# Building a Minibinder Against a HicB-like Antitoxin Domain

The target is the HicB-like antitoxin of toxin-antitoxin system domain-containing protein from the Parcubacteria group.

Target sequence: MQSLFVQLNTQFWKEGNMYVAYIPQLNLASCGETLEEAEKNIKDATEGFFEATDKMGTTKEVLEEAGFMFDQEWKAPEILKFEKMRVAV

Starting minibinder, 90 residues: MKKRVKIFIKKTGLPGVKKVDNDINASLKLEEGKPAAFAVYVKGNLILITKNPENGELKIYVFKRGKEDIEVEVLEETEDYVELEVIYED

Predicted complex (target, then binder):
């Protein structure tokens, strides 16, 4: 039996003394007092998140809203580039 | 001795988390028909606040990761925010 996997995009930033971890595809946020802690926490929280969506019966809806389509596996367009743009306001 | 940690979550704005003393102030935009979730750890235990995208209901899951038990109470929920209190013995 083969497990199903998804690839999620995770962003990290510092906010005061906290490191924030955010997965925009799920609108899921977590944090830690160090970057390493935030990394561990968002991975654990993602597992908990899908446990919760399984209990609610909403996992398929959540993945489809995140842009995944099921074709033998959950697939979504990959992000090819991240860049920062400076624009005068 | 019982200790209390407040968690305040604004339902609008960019995703963000701040810690003030031991209290947690967070923001996360909630939109009709879309999921949302915020995860925080108190005494090593995962507290997951999640929105059911079908009915908009907020549910709180506590996943025990640490040795100490925690209790979570919803103090107030409005259209603009939710406030929780985490209680544990210290």
């Amino acid at each position: 039996m083969q497990s199903l996997f998804v690839q999620l995009n995770t962003q990290f930033w510092k906010e005061g003394n906290m490191y924030v971890a955010y997965i925009p595809q799920l609108n899921l946020a977590s944090c830690g007092e160090t970057l390493e802690e935030a990394e561990k926490n968002i991975k654990d929280a993602t597992e908990g998140f899908f446990e919760a969506t399984d209990k609610m019966g909403t996992t398929k809806e959540v993945l489809e809203e995140a842009g995944f389509m099921f074709d033998q596996e959950w697939k979504a367009p990959e992000i090819l580039k991240f860049e920062k743009m400076r624009v005068a306001v | 001795m019982k200790k209390r940690v407040k968690i305040f979550i604004k339902k609008t704005g960019l995703p963000g988390v701040k810690k003030v003393d031991n209290d947690i102030n967070a923001s996360l935009k909630l939109e009709e028909g879309k999921p949302a979730a915020f995860a925080v750890y108190v005494k090593g235990n995962l507290i997951l606040i999640t929105k059911n995208p079908e009915n908009g209901e907020l549910k709180i899951y506590v996943f025990k990761r640490g040795k100490e038990d925690i209790e979570v109470e919803v103090l107030e929920e409005t259209e603009d925010y939710v406030e929780l209190e985490v209680i544990y013995e210290d």

The structures and binding effects described here are all computed predictions; none has been measured.

## Position 41 and the surrounding loops

The first round makes a single replacement in the binder's strand 4, Y41N. In the starting design, Y41 lies against N41 and D44 of the target, with side-chain hydrogen bonds to D44 and to the backbone of target N41. With asparagine in place, the modelled interaction gets stronger, and Y41N is carried forward into the incumbent. The gain does not come from contacts at the position itself, since the new side chain only grazes target N41 and D44. Instead, two neighbours pick up contacts: binder A39 now meets target A45, and binder L46 meets D44. A plausible reading is that the smaller residue leaves these neighbours more room to settle against the helix.

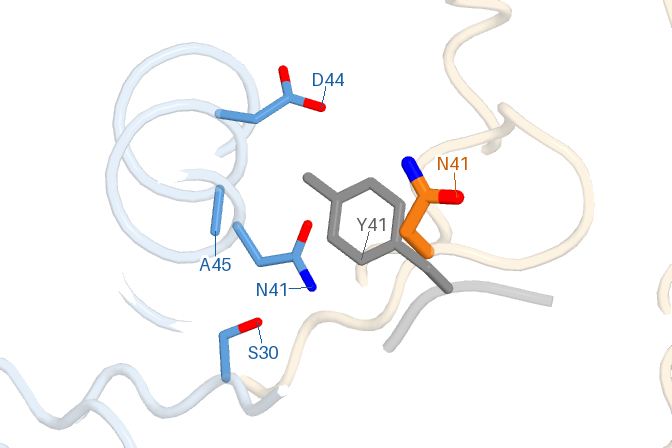
Close-up of Y41N, with the old side chain in gray, the new one in orange and target residues S30, N41, D44 and A45 in blue. The close-ups each come from a single predicted structure, whose polar contacts are dashed; some don't hold up in repeat predictions, and the text doesn't count them.

Two loop residues change together in the next round, K34Y and E54Y. K34 rests against target E65, an oppositely charged partner, while E54 touches target T58 and sits uncomfortably close to E61, which is also negative. The pair is predicted to weaken binding sharply, so the incumbent stays as it was. Y34 has little contact left with E65, whereas Y54 still reaches T58; elsewhere, binder N52 loses its contact with target M56. Losing lysine's positive charge beside E65 may contribute, but the two replacements are not separated here.

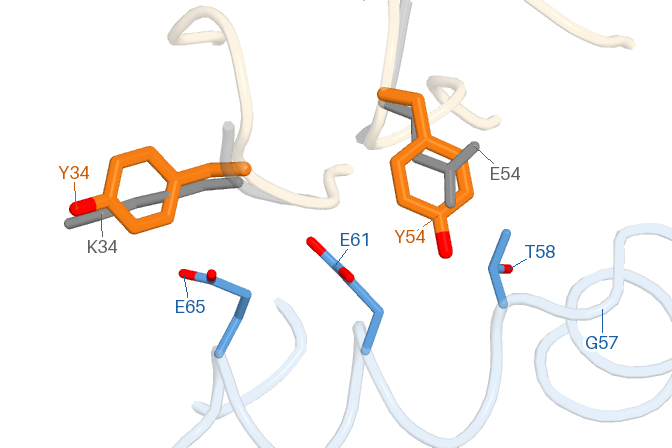
Close-up of K34Y and E54Y, with target residues G57, T58, E61 and E65.

P15 sits in a binder loop and lies against two aromatic target residues, W13 and Y22. The replacement is P15I, which trades a rigid ring for a flexible, branched hydrocarbon chain. Predicted binding is much weaker, and the incumbent is kept. Isoleucine still touches both aromatics, so the loss cannot be put down to missing contacts at this position, although binder L28 no longer meets Y22 and binder P53 no longer meets E61. Proline's rigidity may help to hold the loop in a suitable shape.

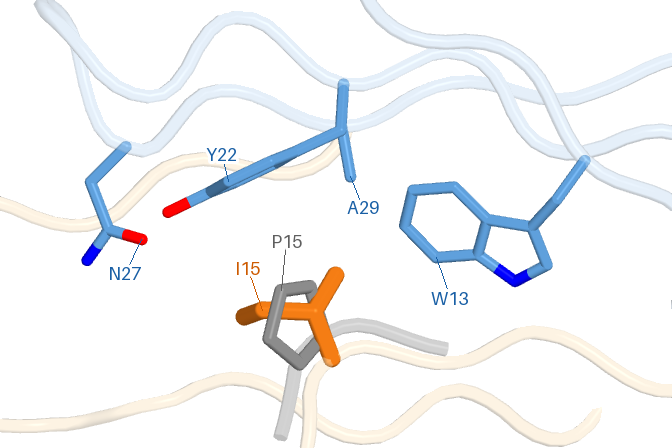
Close-up of P15I, with target residues W13, Y22, N27 and A29.

K29E reverses a charge in the loop that follows binder strand 3. K29 contributes a hydrogen bond from its backbone to target N27, and its side chain has no listed contact of its own. The modelled interface deteriorates, and the change is not adopted. E29 keeps the backbone hydrogen bond; among the neighbours, binder K34 loses E65 while P53 gains V62. These modest shifts do not clearly explain the result.

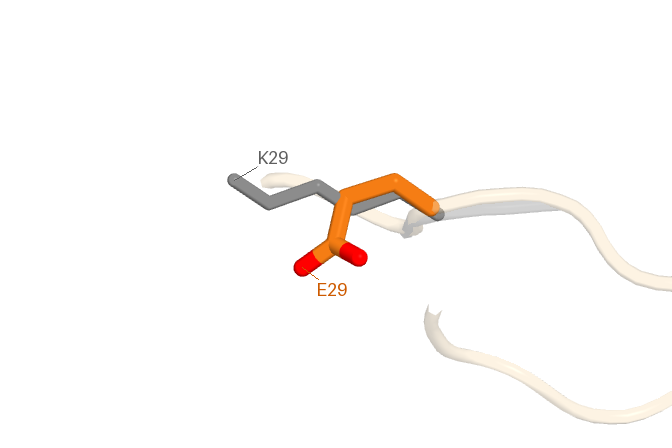
Close-up of K29E, where no target residue is close enough to be drawn.

## Strand 5 and the edge facing target N27

This round joins T50I + E54K. T50, in binder strand 5, only grazes F49, A52 and M56 on the target helix; E54, in the loop after it, touches T58 while its negative charge sits near that of E61. Together the replacements are predicted to strengthen binding, and both enter the incumbent. I50 now packs firmly against F49, A52 and M56, and K54 keeps T58 without the clash of like charges. Better hydrophobic burial and a more suitable charge are both likely contributors, though the round cannot apportion the gain between them.

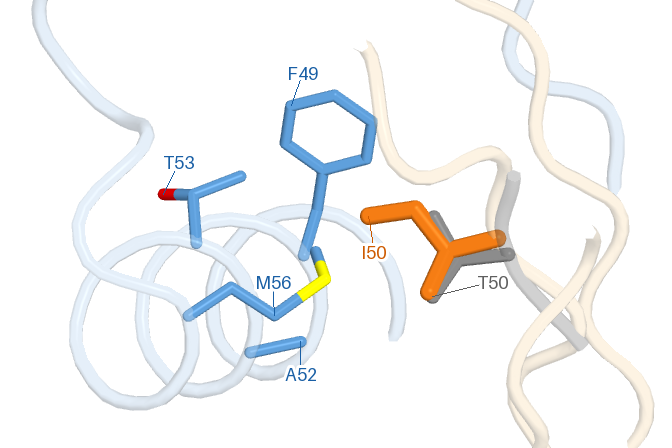
Close-up of T50I, with target residues F49, A52, T53 and M56.

L28K + A36S brings polar groups to the binder's edge near target N27. In the incumbent, L28 on strand 3 packs against N27, and A36 at strand 4 makes only slight contact with L26 and N27. Predicted binding is greatly reduced, and neither replacement is retained. Yet the contacts grow: K28 reaches Y22, N27, L28 and A29 of the target and hydrogen-bonds to N27 through both its side chain and its backbone, while S36 also hydrogen-bonds to N27. One possible explanation is that the cost of stripping water from the polar groups exceeds what these bonds return, but the pair leaves their separate effects unknown.

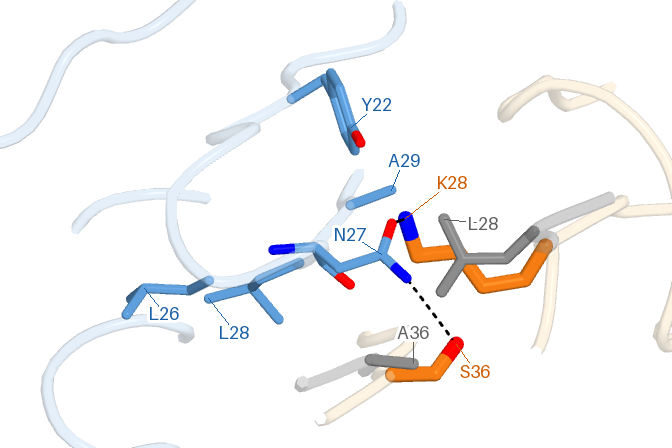
Close-up of L28K and A36S, with target residues Y22, L26, N27, L28 and A29.

Next come K19A and A36P. K19, on binder strand 2, packs against target M18 and forms a salt bridge with E33; A36 again makes only light contact with L26 and N27. The modelled interaction gets markedly weaker, leaving the incumbent in place. A19 still meets M18 but has no charge to offer E33, and P36 barely reaches N27. Nearby, binder P35 loses both its contact with L26 and its backbone hydrogen bond to N27. The missing salt bridge is a reasonable suspect, but the proline introduced alongside it could be equally responsible.

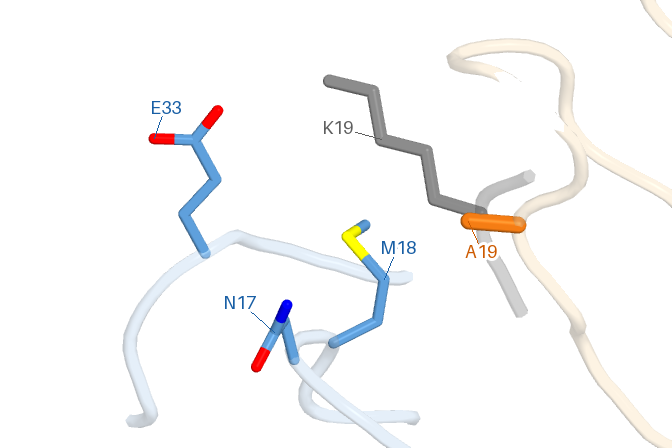
Close-up of K19A, with target residues N17, M18 and E33.

A39V is tried with K54E. A39 lies in the middle of binder strand 4, where its backbone hydrogen-bonds to the backbone of target A29 and to S30, and its small side chain rests on A45. K54 touches T58. The result is a steep fall in predicted binding, and the incumbent does not change. V39 preserves every contact listed for A39, while E54 has only a faint touch on T58 and restores a negative charge near E61. Extra bulk at position 39 and the returning charge may both matter; this round does not tell them apart.

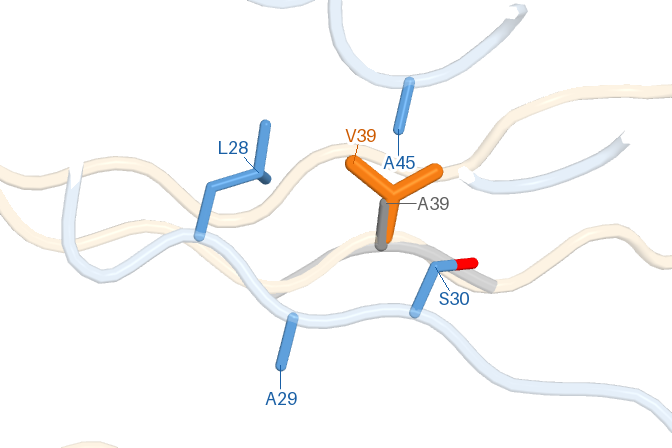
Close-up of A39V, with target residues L28, A29, S30 and A45.

## Loop prolines and position 61

P15E + K59Q returns to the loop facing W13 and Y22, and also alters strand 6, where K59 packs against target M56. The modelled interface is worse with this pair, so it is set aside. E15 holds on to Y22 but loses W13, and Q59 only skims M56. A charged side chain is a poor substitute for a hydrophobic one beside an aromatic ring, which may account for part of the loss; the share due to K59Q is unknown.

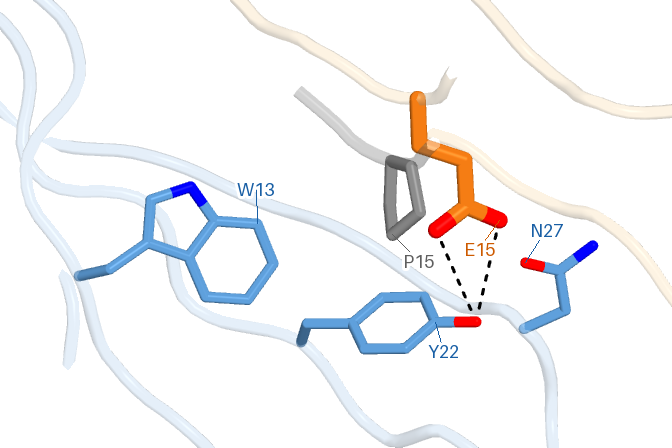
Close-up of P15E, with target residues W13, Y22 and N27.

P35W places a large aromatic residue in the loop leading into binder strand 4. P35 packs against target L26 and E65 and makes a backbone hydrogen bond to N27. This lone replacement is predicted to weaken binding severely, and P35 remains. W35 keeps the hydrogen bond and spreads over T53, M56, T58 and V62, but contacts disappear around it: binder I50 loses A52, and binder P53 loses both T58 and V62. The bulky ring probably crowds out neighbours that already fit well.

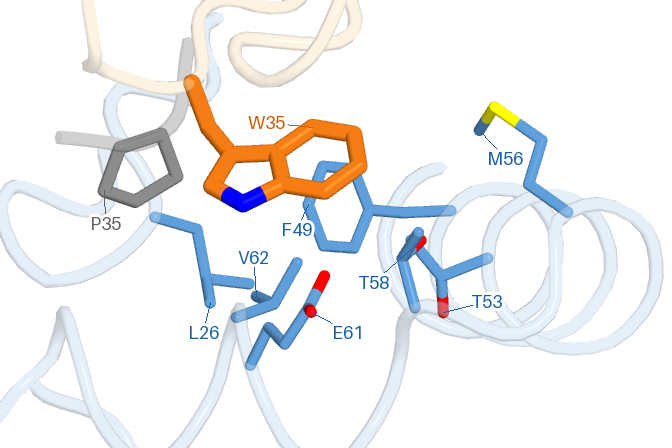
Close-up of P35W, with target residues L26, F49, T53, M56, T58, E61 and V62.

Y61H shortens a side chain on binder strand 6. Y61 packs against A52, K55 and M56, all on the target helix. Predicted binding is essentially unchanged, so the incumbent keeps its tyrosine. H61 retains only A52, and binder K59 also loses M56, while P35 gains V62. It seems that the tyrosine's wider reach adds little to the predicted affinity.

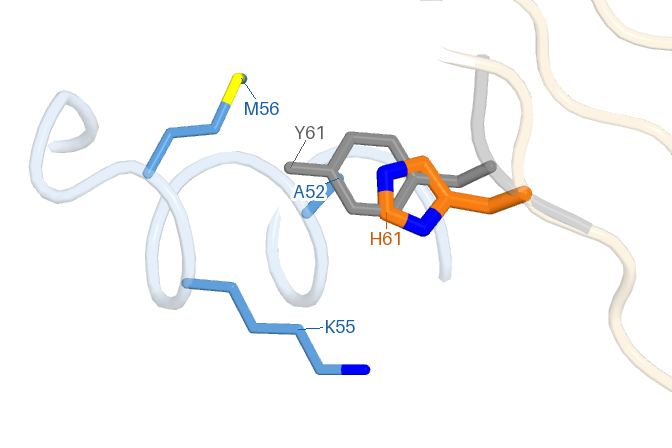
Close-up of Y61H, with target residues A52, K55 and M56.

The same site then receives Y61K, exchanging the same tyrosine and its three helix contacts for a long, positively charged chain. Once more the computed binding holds level, and the incumbent stands. K61, like H61, touches A52 alone. Contacts shift elsewhere, with binder K34 regaining E65 and binder A37 losing target L28. The position appears tolerant of both polar side chains, even with a positively charged target residue, K55, close by.

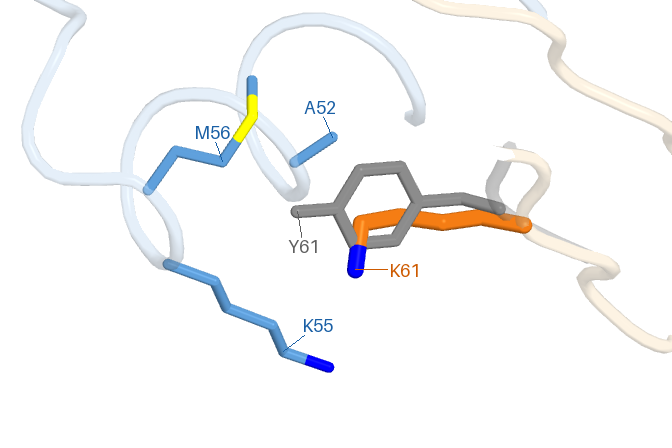
Close-up of Y61K, with target residues A52, K55 and M56.

## The central strands and the loop at P15

N41S + L48Y changes two neighbouring strands. Binder N41 packs against target N41 and hydrogen-bonds to D44; L48, on strand 5, lightly brushes L28, G48, F49 and A52. Predicted binding drops heavily, and both original residues stay. S41 barely reaches the target, whereas Y48 packs against A45, G48 and F49 and hydrogen-bonds to the backbone of F49. Binder A39 loses A45. The larger tyrosine may disturb the close packing here, but the shorter serine also gives up a hydrogen bond, so the cause stays open.

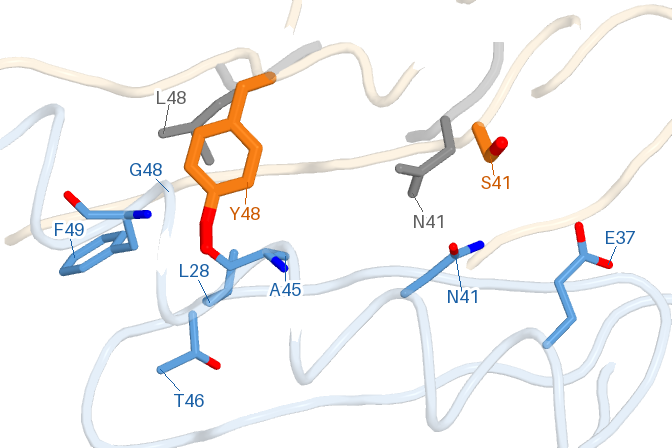
Close-up of N41S and L48Y, with target residues L28, E37, N41, A45, T46, G48 and F49.

In A39F, position 39 changes by itself. The incumbent's A39 offers its strand hydrogen bonds to A29 and S30 and a small contact with A45. With phenylalanine the modelled interaction becomes much weaker, and the replacement is rejected. F39 keeps the backbone bonds and adds side-chain contacts with S30, N41, D44 and A45. Meanwhile, binder N41 loses its hydrogen bond to D44, and binder L46 loses A45. A ring this large probably takes space that the neighbouring side chains need.

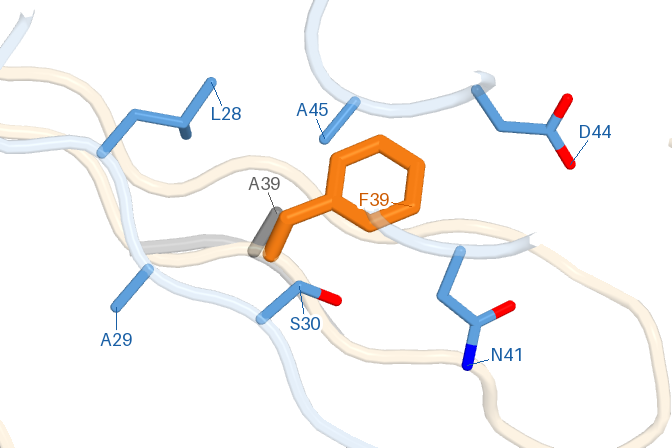
Close-up of A39F, with target residues L28, A29, S30, N41, D44 and A45.

V17A trims a hydrophobic side chain on binder strand 2. V17 packs against target V20 and C31, and its backbone hydrogen-bonds to target E15. The prediction barely moves: binding is about the same, and valine is kept. A17 maintains the hydrogen bond and the contact with C31 but no longer reaches V20. The backbone bond and the remaining contact may be enough at this site.

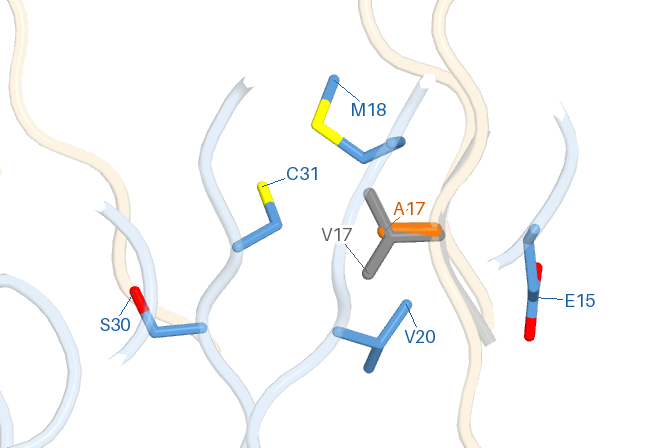
Close-up of V17A, with target residues E15, M18, V20, S30 and C31.

A37F and K54N form the next pair. A37, on strand 4, makes backbone hydrogen bonds to the backbones of N27 and A29 and packs against L28 and F49; K54 touches T58. The modelled interface deteriorates badly, and the incumbent is retained. F37 keeps the strand pairing and adds N27 to its contacts, while N54 has no lasting hold on the target. Binder P35 also loses L26 and E65. Crowding by phenylalanine is a likely factor, though the loss of lysine at position 54 cannot be excluded.

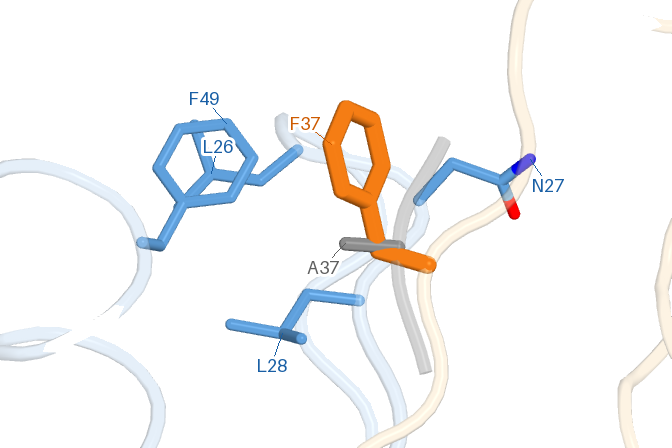
Close-up of A37F, with target residues L26, N27, L28 and F49.

A39T + L48K puts polar groups on both central strands. A39 supplies the hydrogen bonds to A29 and S30 and the contact with A45; L48 lightly brushes L28, G48, F49 and A52. Predicted binding is sharply reduced, and the incumbent remains. The modelling does not settle on a trustworthy placement for this variant, so its new contacts cannot be read. Placing a charged lysine near hydrophobic target residues may be unfavourable, but the role of each replacement is unresolved.

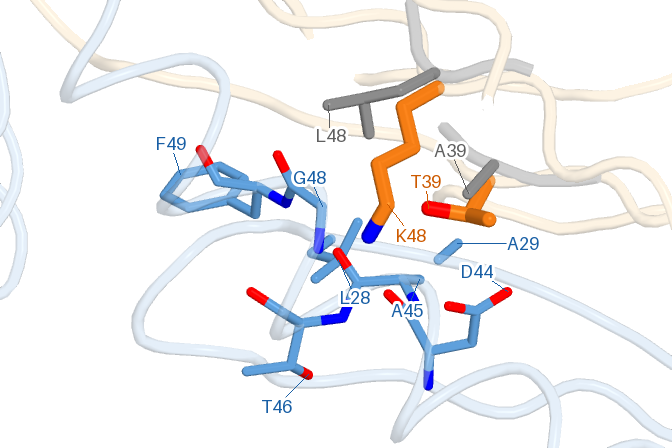
Close-up of A39T and L48K, with the variant laid onto the earlier design's pose and target residues L28, A29, D44, A45, T46, G48 and F49.

P15I is now tested in an incumbent that carries I50 and K54 as well as N41. P15 still packs against W13 and Y22. Again the replacement is predicted to weaken binding, this time plainly rather than drastically, and proline is kept. I15 touches the same two aromatics, while binder L28 loses N27. As before, contacts at the position do not account for the loss, and proline's rigidity remains a possible reason.

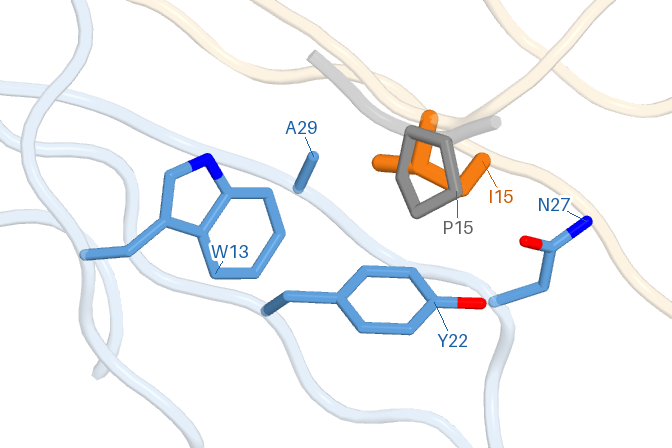
Close-up of P15I in the later incumbent, with target residues W13, Y22, N27 and A29.

## The resulting design

The overall best is the starting design with Y41N + T50I + E54K. Its predicted binding is much stronger than that of the start, and its interface is modelled with confidence.

Final design: MKKRVKIFIKKTGLPGVKKVDNDINASLKLEEGKPAAFAVNVKGNLILIIKNPKNGELKIYVFKRGKEDIEVEVLEETEDYVELEVIYED

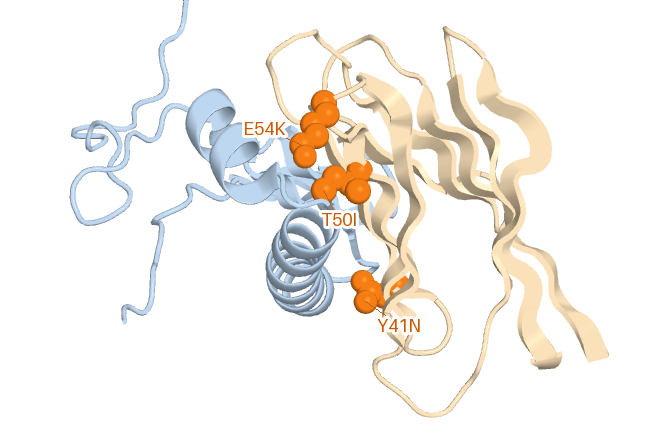
The whole final complex, with the target in pale blue, the binder in pale orange and the side chains that differ from the start as orange spheres.

## What this target asks of a binder

The predictions favor a binder strand that pairs with the target strand around N27–S30, with small residues where that strand meets the helix. A37 and A39 fill this role. A39F alone is sharply unfavorable; valine and threonine at 39, and phenylalanine at 37, also fare badly, but only in combination with other changes. At position 41, asparagine is preferred to tyrosine; serine is unproven because it was tried only with L48Y.

Against the helix face formed by F49, A52 and M56, a hydrophobic residue at position 50 looks suitable. The gain with I50 came together with K54, however, so its own share is uncertain. Near E61 and E65, positive or neutral side chains make better chemical sense than negative ones. K54 fits that pattern, and the combinations that replace it all fare worse, though none isolates its effect. K19 likewise suits E33 through its salt bridge, with the same caution.

In the loops, the predictions favor proline at 15, beside W13 and Y22, and at 35, where tryptophan is strongly unfavorable. K29 is better left as lysine than changed to glutamate, for reasons the contacts do not reveal. Positions 17 and 61 are more forgiving: alanine at 17, and histidine or lysine at 61, leave predicted binding about level.

The broader lesson is that more contacts do not guarantee a better prediction. F39 and W35 both touch more target residues than the side chains they replace, yet both weaken the modelled interaction. What to avoid here is bulk in the tight central strand or at P35, and negative charge facing the acidic end of the helix.